Biochemist: The target is a toxin from Pseudomonadota: MPRFEFTAKAVEDLREIGRYTKQAWGIAQARRYREELELALRKLSLSPRVGLERDEIAPEVRSFTVASHIAFYLPRKDGITVLRLLHPNMDVERAFDLRTEKSQERA

The starting binder is an antibody Fv: VH: QVQLVQSGAEVKKPGASVKVSCKASGYTFTSYVIHWVRQAPGQGLEWVGWINPNNGRTFYAQKFRGRVTMTRDTSISTAYMELSRLRSDDTAVYYCARQDIYFRPLALDYWGRGTLVTVSS VL: QAVLTQPPSVSGAPGQRVTISCTGSSSIDLAFVHVHWYQQLPGTAPKLLIYGNDQRPSGVPDRFSGSKSGTSASLAITGLQAEDEADYYCQSIDNINSVTVFGGGTQLTVL

The predicted pose of the binder on its target:
């Protein structure tokens, strides 16, 4: 059975999403968004290789927009592991601490 | 009372540059992304790009890369879009719009009235 | 690359129901992403009409409704009124590059 699971950082992203959406929409619509996000992630787990390869982050990492967030995930043989759920305008480099690679690339 | 007040109409010749401003009020400017969207006469909406006012990060549609620069001045809550090497097909109304992060994620919930830029020889 | 396709025009008489479709190209699977709708009255800026597939902002009459089924989204207008004569745009982001994409627009004529 396809499944999806969250890293500790992805769980924290979910908590932040829940906090903002509850504040902005109230509990009922925040719960609805959480359900939509999980439904989209379940659909993604059925076709884990549709996402954009993100080798600059790490091998095998892919990204795909679900609902109103970008899921960063690892494909697994029986689903996906969600690494992060970020707003599309967030700084991916800061979120994944890619400054070290930037320093290596710039002289 | 969110408002986005844009600068006035501009008439330019081909090859020139134009810089359009968008002054925000009624909300925390650095907390919301500003999109730029244009509309040529009789045509649909065309996305130009966005700027994150908090950190100045930008993302441009491929068609405009190399010709568009988006900036902001957080001290006056103002976003700017500059388009260079203007052509006659850049004639359009240029809108700024706020992207909702919290309530209507990724929707453009408030729009400026637009700035007409006319490029003619 | 990413394209949202709308019919160029639709028409209806006052009191009737009209629908406007929005379908994504292969690089936008609307089953995964939210669709928003904008109304643009003649000579004015676009105004958010529907967000998150089917939610109405405060001040938008309930005769406007949105829906999404599979890879297709739809805006419905019931009890059509003369002031509904406008252009309507769907908007989303592509799944791959997170690029904002507008549909081509639909001109609604009220007969």
């Amino acid at each position: 059975m396809p499944r999806f699971e969250f890293t500790a950082k992805a769980v924290e992203d979910l908590r932040e999403i829940g906090r903002y959406t509850k504040q902005a929409w109230g509990i009922a619509q925040a719960r609805r968004y959480r359900e939509e996000l999980e439904l989209a992630l379940r659909k993604l787990s059925l076709s884990p290789r549709v996402g954009l390869e993100r080798d600059e982050i790490a091998p095998e990492v892919r990204s795909f927009t679900v609902a109103s967030h970008i899921a960063f995930y690892l494909p697994r043989k029986d689903g996906i592991t969600v690494l992060r759920l970020l707003h599309p305008n967030m700084d991916v480099e800061r979120a994944f601490d890619l400054r070290t690679e930037k320093s290596q690339e710039r002289a | 009372q969110v408002q986005l007040v844009q600068s006035g109409a501009e008439v330019k010749k081909p090859g020139a540059s134009v810089k359009v401003s968008c002054k925000a009020s009624g909300y925390t400017f650095t907390s919301y992304v500003i999109h730029w969207v244009r509309q040529a006469p009789g045509q649909g909406l065309e996305w130009v790009g966005w700027i994150n006012p908090n950190n100045g990060r930008t993302f441009y549609a491929q068609k405009f890369r190399g010709r568009v620069t988006m900036t902001r001045d957080t001290s006056i809550s103002t976003a700017y879009m500059e388009l260079s090497r203007l052509r006659s097909d850049d004639t359009a109304v240029y809108y700024c719009a706020r992207q909702d992060i919290y309530f209507r994620p990724l929707a453009l919930d408030y729009w400026g009235r637009g700035t007409l830029v006319t490029v003619s020889s | 690359q990413a394209v949202l396709t709308q019919p160029p025009s639709v028409s209806g008489a006052p009191g009737q129901r009209v629908t406007i479709s929005c379908t994504g190209s292969s690089s936008i699977d609307l089953a995964f992403v939210h669709v928003h709708w904008y109304q643009q009255l003649p000579g004015t800026a676009p105004k958010l009409l529907i967000y998150g597939n089917d939610q109405r902002p405060s001040g938008v009459p309930d005769r406007f409704s949105g829906s999404k089924s599979g890879t297709s989204a739809s805006l419905a207008i019931t009890g059509l009124q003369a002031e509904d004569e406008a252009d309507y745009y769907c908007q989303s982001i592509d799944n791959i590059n997170s690029v904002t994409v507008f549909g081509g627009g639909t001109q609604l004529t009220v007969l």

Where do they meet?

Structural biologist: The heavy chain (HC) covers the target's helical Y20 and W25 and its loop around N89. The light chain (LC) meets helical residues from R32 to L44 and the strand around T65. Numbering runs sequentially along each chain, and residues without HC or LC are the target's. All structures and outcomes here are computed, so real binding may differ. Each trial modifies the best design so far, the template.

Biochemist: Trial 1 pairs HC V33F with LC D94N. The valine rests on N89, and the aspartate grazes T65. Does predicted binding go down?

Structural biologist: Yes, it goes down. No reliable pose emerges to show which mutation is responsible.

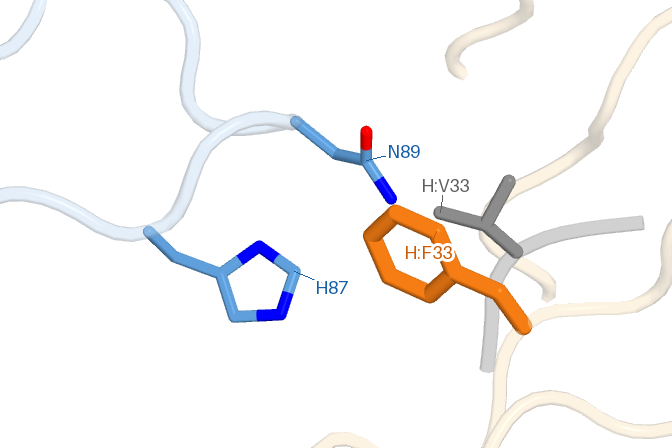
HC V33F near H87 and N89, with the old side chain gray, the new orange and target residues blue. The close-ups each come from a single predicted structure, whose polar contacts are dashed; some don't hold up in repeat predictions, and the text doesn't count them.

Biochemist: Trial 2 makes LC F32H and LC N95F. The original phenylalanine nestles among A40, K43, L44 and F64; the asparagine hydrogen-bonds to T65's backbone. Does the binder attach better?

Structural biologist: No, it is predicted to attach less well. Its placement is uncertain, but histidine may be too polar for that patch, and phenylalanine lacks asparagine's hydrogen-bonding amide.

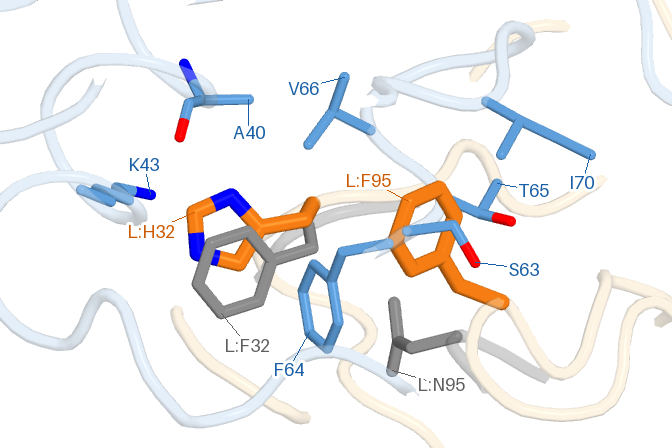
LC F32H and LC N95F near K43, F64 and T65, overlaid on the earlier pose.

Biochemist: Trial 3 changes the same residues through LC F32S and LC N95Y, adding LC Q55S, where glutamine skims Q29 and R32. Does binding survive intact?

Structural biologist: No, predicted binding weakens. Without a trustworthy pose, I can only suggest that serine leaves the phenylalanine's space unfilled.

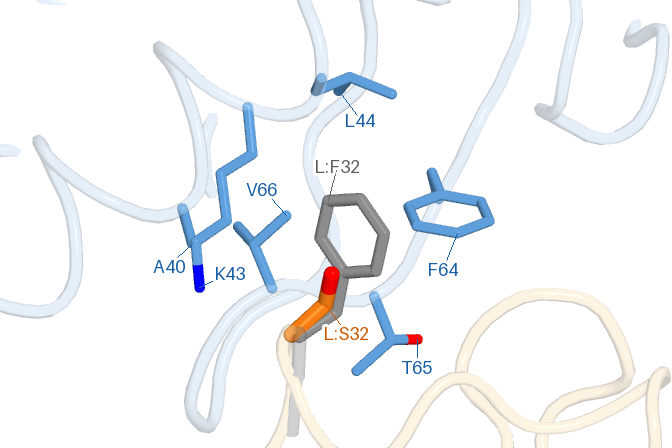
LC F32S near A40, L44 and F64, overlaid on the earlier pose.

Biochemist: Trial 4 brings HC N52I and HC R104P, whose original residues just brush N89 and W25, respectively. Does this bind more poorly than the template?

Structural biologist: No, it is predicted to bind more strongly and becomes the template. Isoleucine lies against N89 and proline against T21, Y33 and H69, although HC I101 loses its packing with H87. Either closer fit could explain the gain.

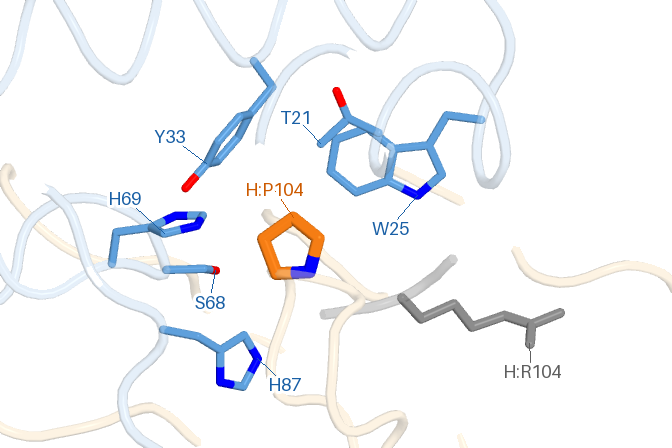
HC R104P near T21, Y33 and H69, with the old binder overlaid on the new pose.

Biochemist: Trial 5 combines HC V33Y, HC I101T and LC D54P. Valine touches N89, isoleucine's backbone bonds to H87, and aspartate forms a salt bridge with R32. Help, hindrance or neither?

Structural biologist: A large predicted hindrance, with no dependable pose. Losing the salt bridge or crowding N89 might contribute.

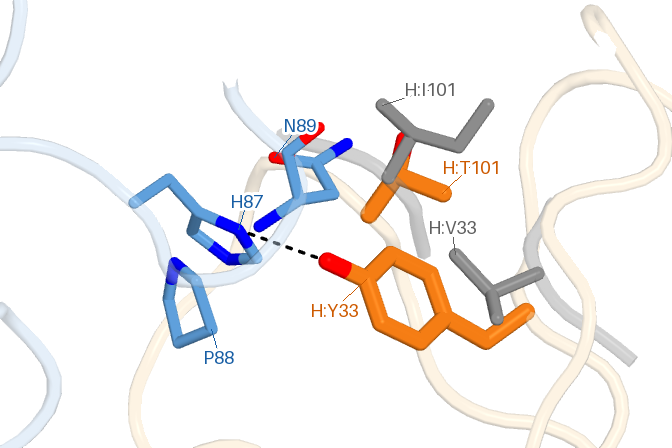
HC V33Y and HC I101T near H87, P88 and N89.

Biochemist: Trial 6 is HC P104T alone, replacing the proline against T21, Y33 and H69. Is it a predicted improvement?

Structural biologist: Yes, an improvement, and it carries forward. Threonine keeps Y33, and its backbone hydrogen-bonds to S68, while HC F103 leaves A24. A less constrained backbone may suit this version of the loop.

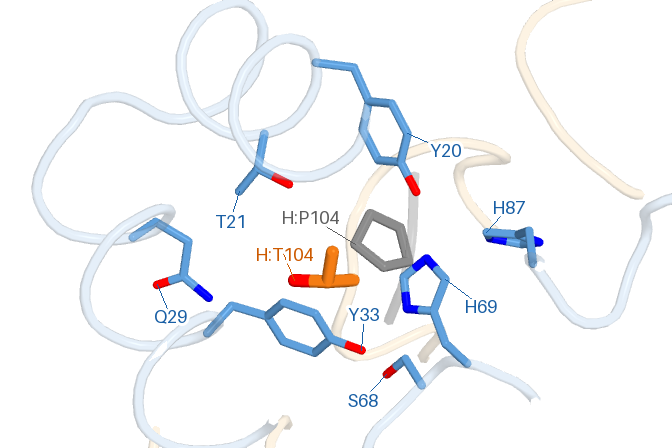
HC P104T near T21, Y33 and S68.

Biochemist: Trial 7 makes HC I101L, HC T104P and LC Q55E. Isoleucine's backbone bonds to H87, threonine engages Y33 and S68, and glutamine leans on R32. Does binding drop?

Structural biologist: Yes, it is predicted to drop. Yet leucine keeps the H87 bond, proline regains its earlier contacts, and glutamate forms a salt bridge with R32. Undoing the previous gain may outweigh these.

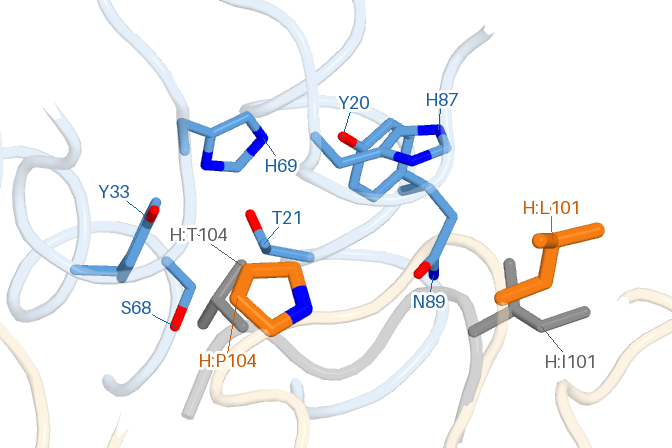
HC T104P and HC I101L near Y33, S68 and H87.

Biochemist: Trial 8 pairs HC G56R with LC F32L. The glycine has no lasting contact; the phenylalanine fills the patch around L44 and F64. Is attachment better?

Structural biologist: No, computed attachment is far poorer, and the pose is unresolved. Leucine may substitute badly for a flat ring, or the HC loop may need glycine's flexibility.

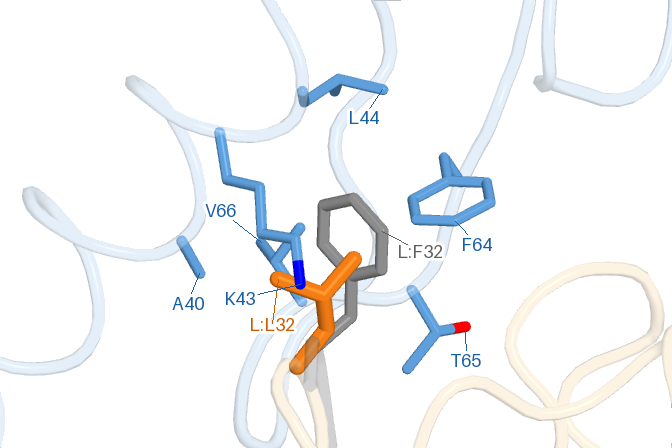
LC F32L near K43, L44 and F64.

Biochemist: Trial 9 makes LC H34L and LC I93L. Histidine touches Y33 and A67 and hydrogen-bonds to E36 and S68; isoleucine hardly reaches T65. Does binding hold up?

Structural biologist: Yes, and predicted binding improves greatly, giving a new template. LC L34 fits against Y33, E36 and A67, and LC L93 against T65. Nearby, LC S98 gains I70 and HC T104 gains Y20. Snugger packing may more than repay histidine's lost hydrogen bonds, though neither mutation is tested alone.

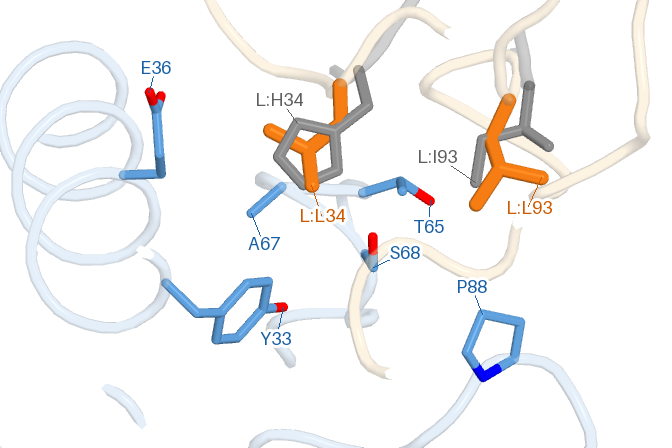
LC H34L and LC I93L near Y33, E36, T65 and A67.

Biochemist: Trial 10 introduces HC F103R and LC F32Y. The first phenylalanine lies on W25, the second in the F64 patch. Is binding poorer than the template's?

Structural biologist: Yes, it is expected to be poorer. Tyrosine preserves the patch contacts, but arginine trades W25 for A24, and HC T104 loses its S68 bond. I suspect the lost aromatic pairing, without excluding tyrosine's added hydroxyl.

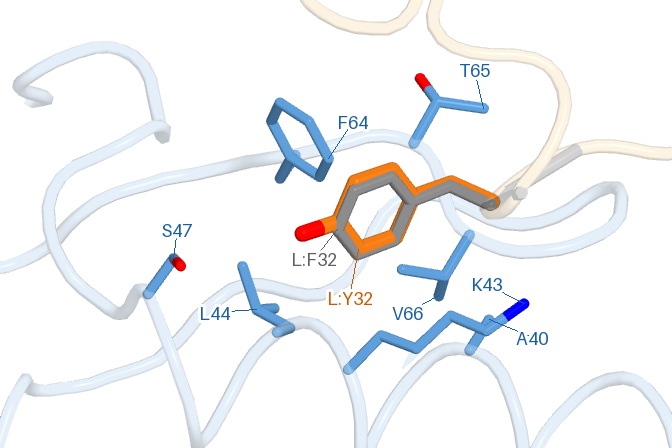
LC F32Y near A40, K43, L44 and F64.

Biochemist: Trial 11 combines HC R57F, HC T104P and LC S98T. Arginine touches D91 and bonds to N89's backbone; threonine meets Y20, T21, Y33 and S68; serine bonds to T65 and touches I70. Your verdict?

Structural biologist: A predicted help, and all are kept. Phenylalanine retains only D91, while proline preserves its predecessor's contacts, this time including the S68 bond. LC T98 keeps serine's contacts and adds P88, so its extra methyl group may contribute.

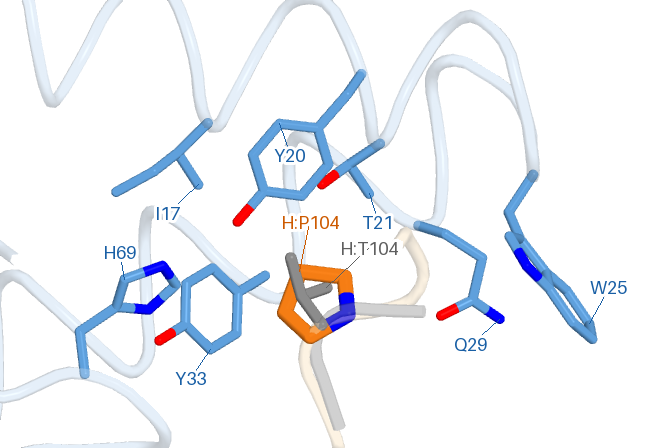
HC T104P near Y20, T21 and Y33.

Biochemist: Trial 12 is LC N53R, where asparagine scarcely meets E36. Does it improve on the template?

Structural biologist: No, they are predicted to be roughly equal, so the template stays. Arginine forms a salt bridge with E36, perhaps offset by the cost of shedding water and ordering a long side chain.

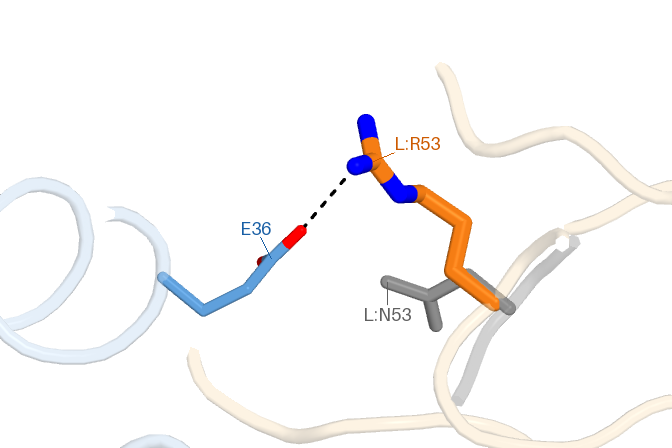
LC N53R beside E36.

Biochemist: Trial 13 pairs HC F103M with LC N95L. Phenylalanine contacts W25 and Q29; asparagine touches F64 and hydrogen-bonds to T65. Does binding fall?

Structural biologist: Yes, modelled binding falls sharply. No convincing pose results, but removing the ring and the amide could loosen both chains' hold.

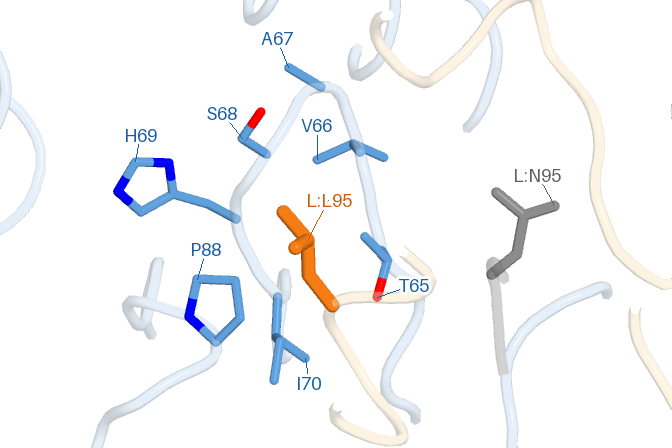
LC N95L near T65 and V66, overlaid on the earlier pose.

Biochemist: Trial 14 makes HC F103L, LC L93I and LC D94R. Phenylalanine sits on W25 and Q29, leucine presses on T65, and aspartate only grazes it. Does this attach better?

Structural biologist: No, it is predicted to attach far less well. HC L103 reaches Y20, T21, A24 and W25, isoleucine still touches T65, and arginine's backbone bonds to it. However, hydrogen bonds from LC N95 and LC T98 to T65, and from HC D100 to W25, disappear, which may explain the loss.

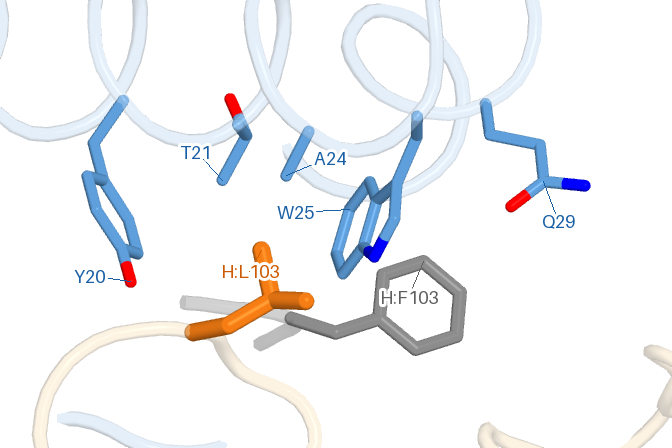
HC F103L near Y20, A24, W25 and Q29.

Biochemist: Trial 15 brings HC L106N and LC F32I. Leucine lies against S68, H87 and P88, and phenylalanine against K43, L44 and F64. Is binding preserved?

Structural biologist: No, it weakens in the prediction. Asparagine bonds to S68's backbone but gives up leucine's packing, and isoleucine exchanges L44 for V66. New hydrogen bonds, here and elsewhere, apparently cannot replace the nonpolar fit.

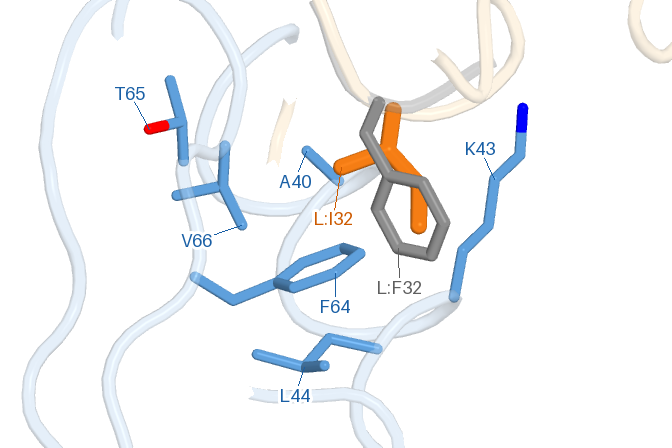
LC F32I near K43, L44, F64 and V66.

Biochemist: Trial 16 pairs HC F103H with LC D29F. The original phenylalanine meets W25 and Q29; the aspartate has no stable target partner. Does this bind more weakly?

Structural biologist: Yes, predicted binding is much weaker. Histidine contacts Y20, A24 and W25 and bonds to Y20's backbone, while LC F29 finds no steady partner. HC D100 again loses its W25 bond, suggesting a disturbed loop.

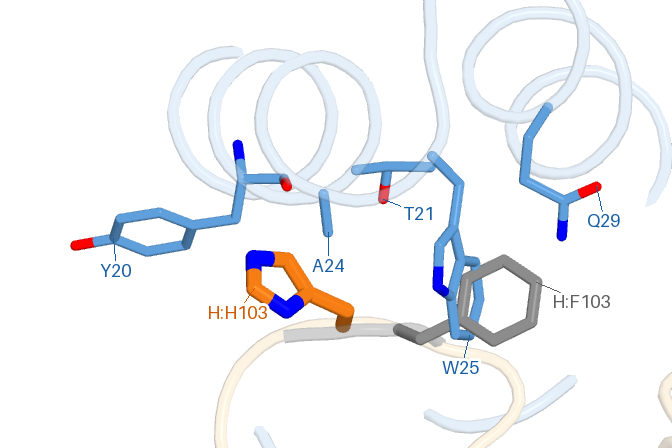
HC F103H near Y20, A24 and W25.

Biochemist: Trial 17 is HC F57R, replacing the ring against D91. Does it help or hinder?

Structural biologist: Neither, by prediction, so the template stands. Arginine keeps D91 and restores the bond to N89's backbone. This suggests trial 11's gain comes from its other mutations.

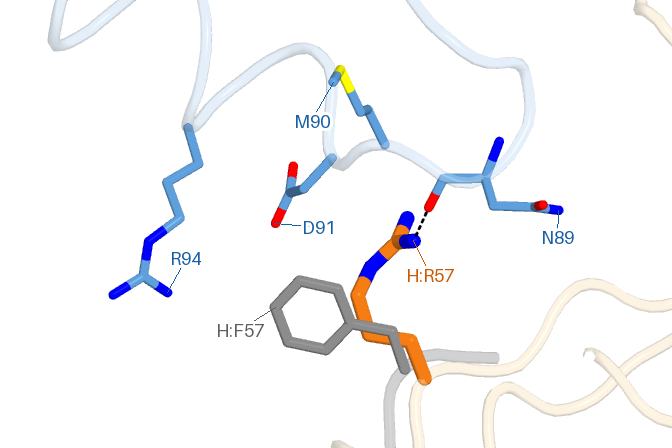
HC F57R near N89 and D91.

Biochemist: Which design ranks best overall?

Structural biologist: That of trial 11, predicted to bind far better than the start. It carries HC N52I, HC R57F, HC R104P, LC H34L, LC I93L and LC S98T: VH: QVQLVQSGAEVKKPGASVKVSCKASGYTFTSYVIHWVRQAPGQGLEWVGWIIPNNGFTFYAQKFRGRVTMTRDTSISTAYMELSRLRSDDTAVYYCARQDIYFPPLALDYWGRGTLVTVSS VL: QAVLTQPPSVSGAPGQRVTISCTGSSSIDLAFVLVHWYQQLPGTAPKLLIYGNDQRPSGVPDRFSGSKSGTSASLAITGLQAEDEADYYCQSLDNINTVTVFGGGTQLTVL

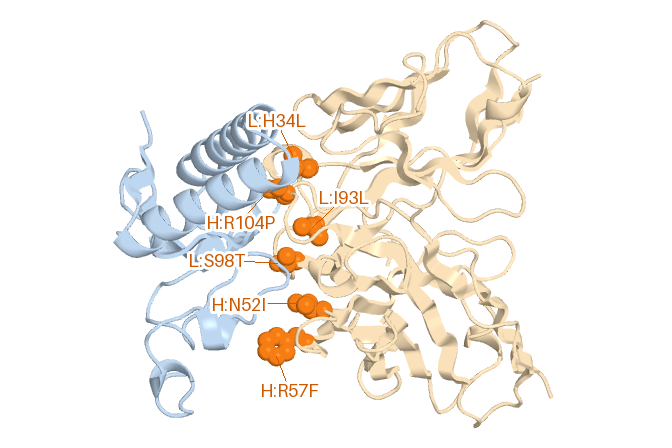
The final complex, with the target pale blue, the binder pale orange and side chains differing from the start as orange spheres.

Biochemist: What does this target want from a binder?

Structural biologist: The predictions favor close nonpolar packing: leucines at LC 34 against Y33, LC 93 against T65 and HC 106 against H87 and P88, with isoleucine at HC 52 beside N89. They favor keeping phenylalanine at LC 32 in the F64 patch and at HC 103 on W25, and hydrogen bonding to T65 through LC N95 and LC T98. HC 104 suits proline or threonine, depending on its surroundings, while HC 57 accepts phenylalanine or arginine.

They discourage replacing LC F32, HC F103 or LC N95, or putting an aromatic ring at HC 33, although each such variant also carries other mutations. An added salt bridge or hydrogen bond is no guarantee of better predicted binding, especially where it costs existing packing.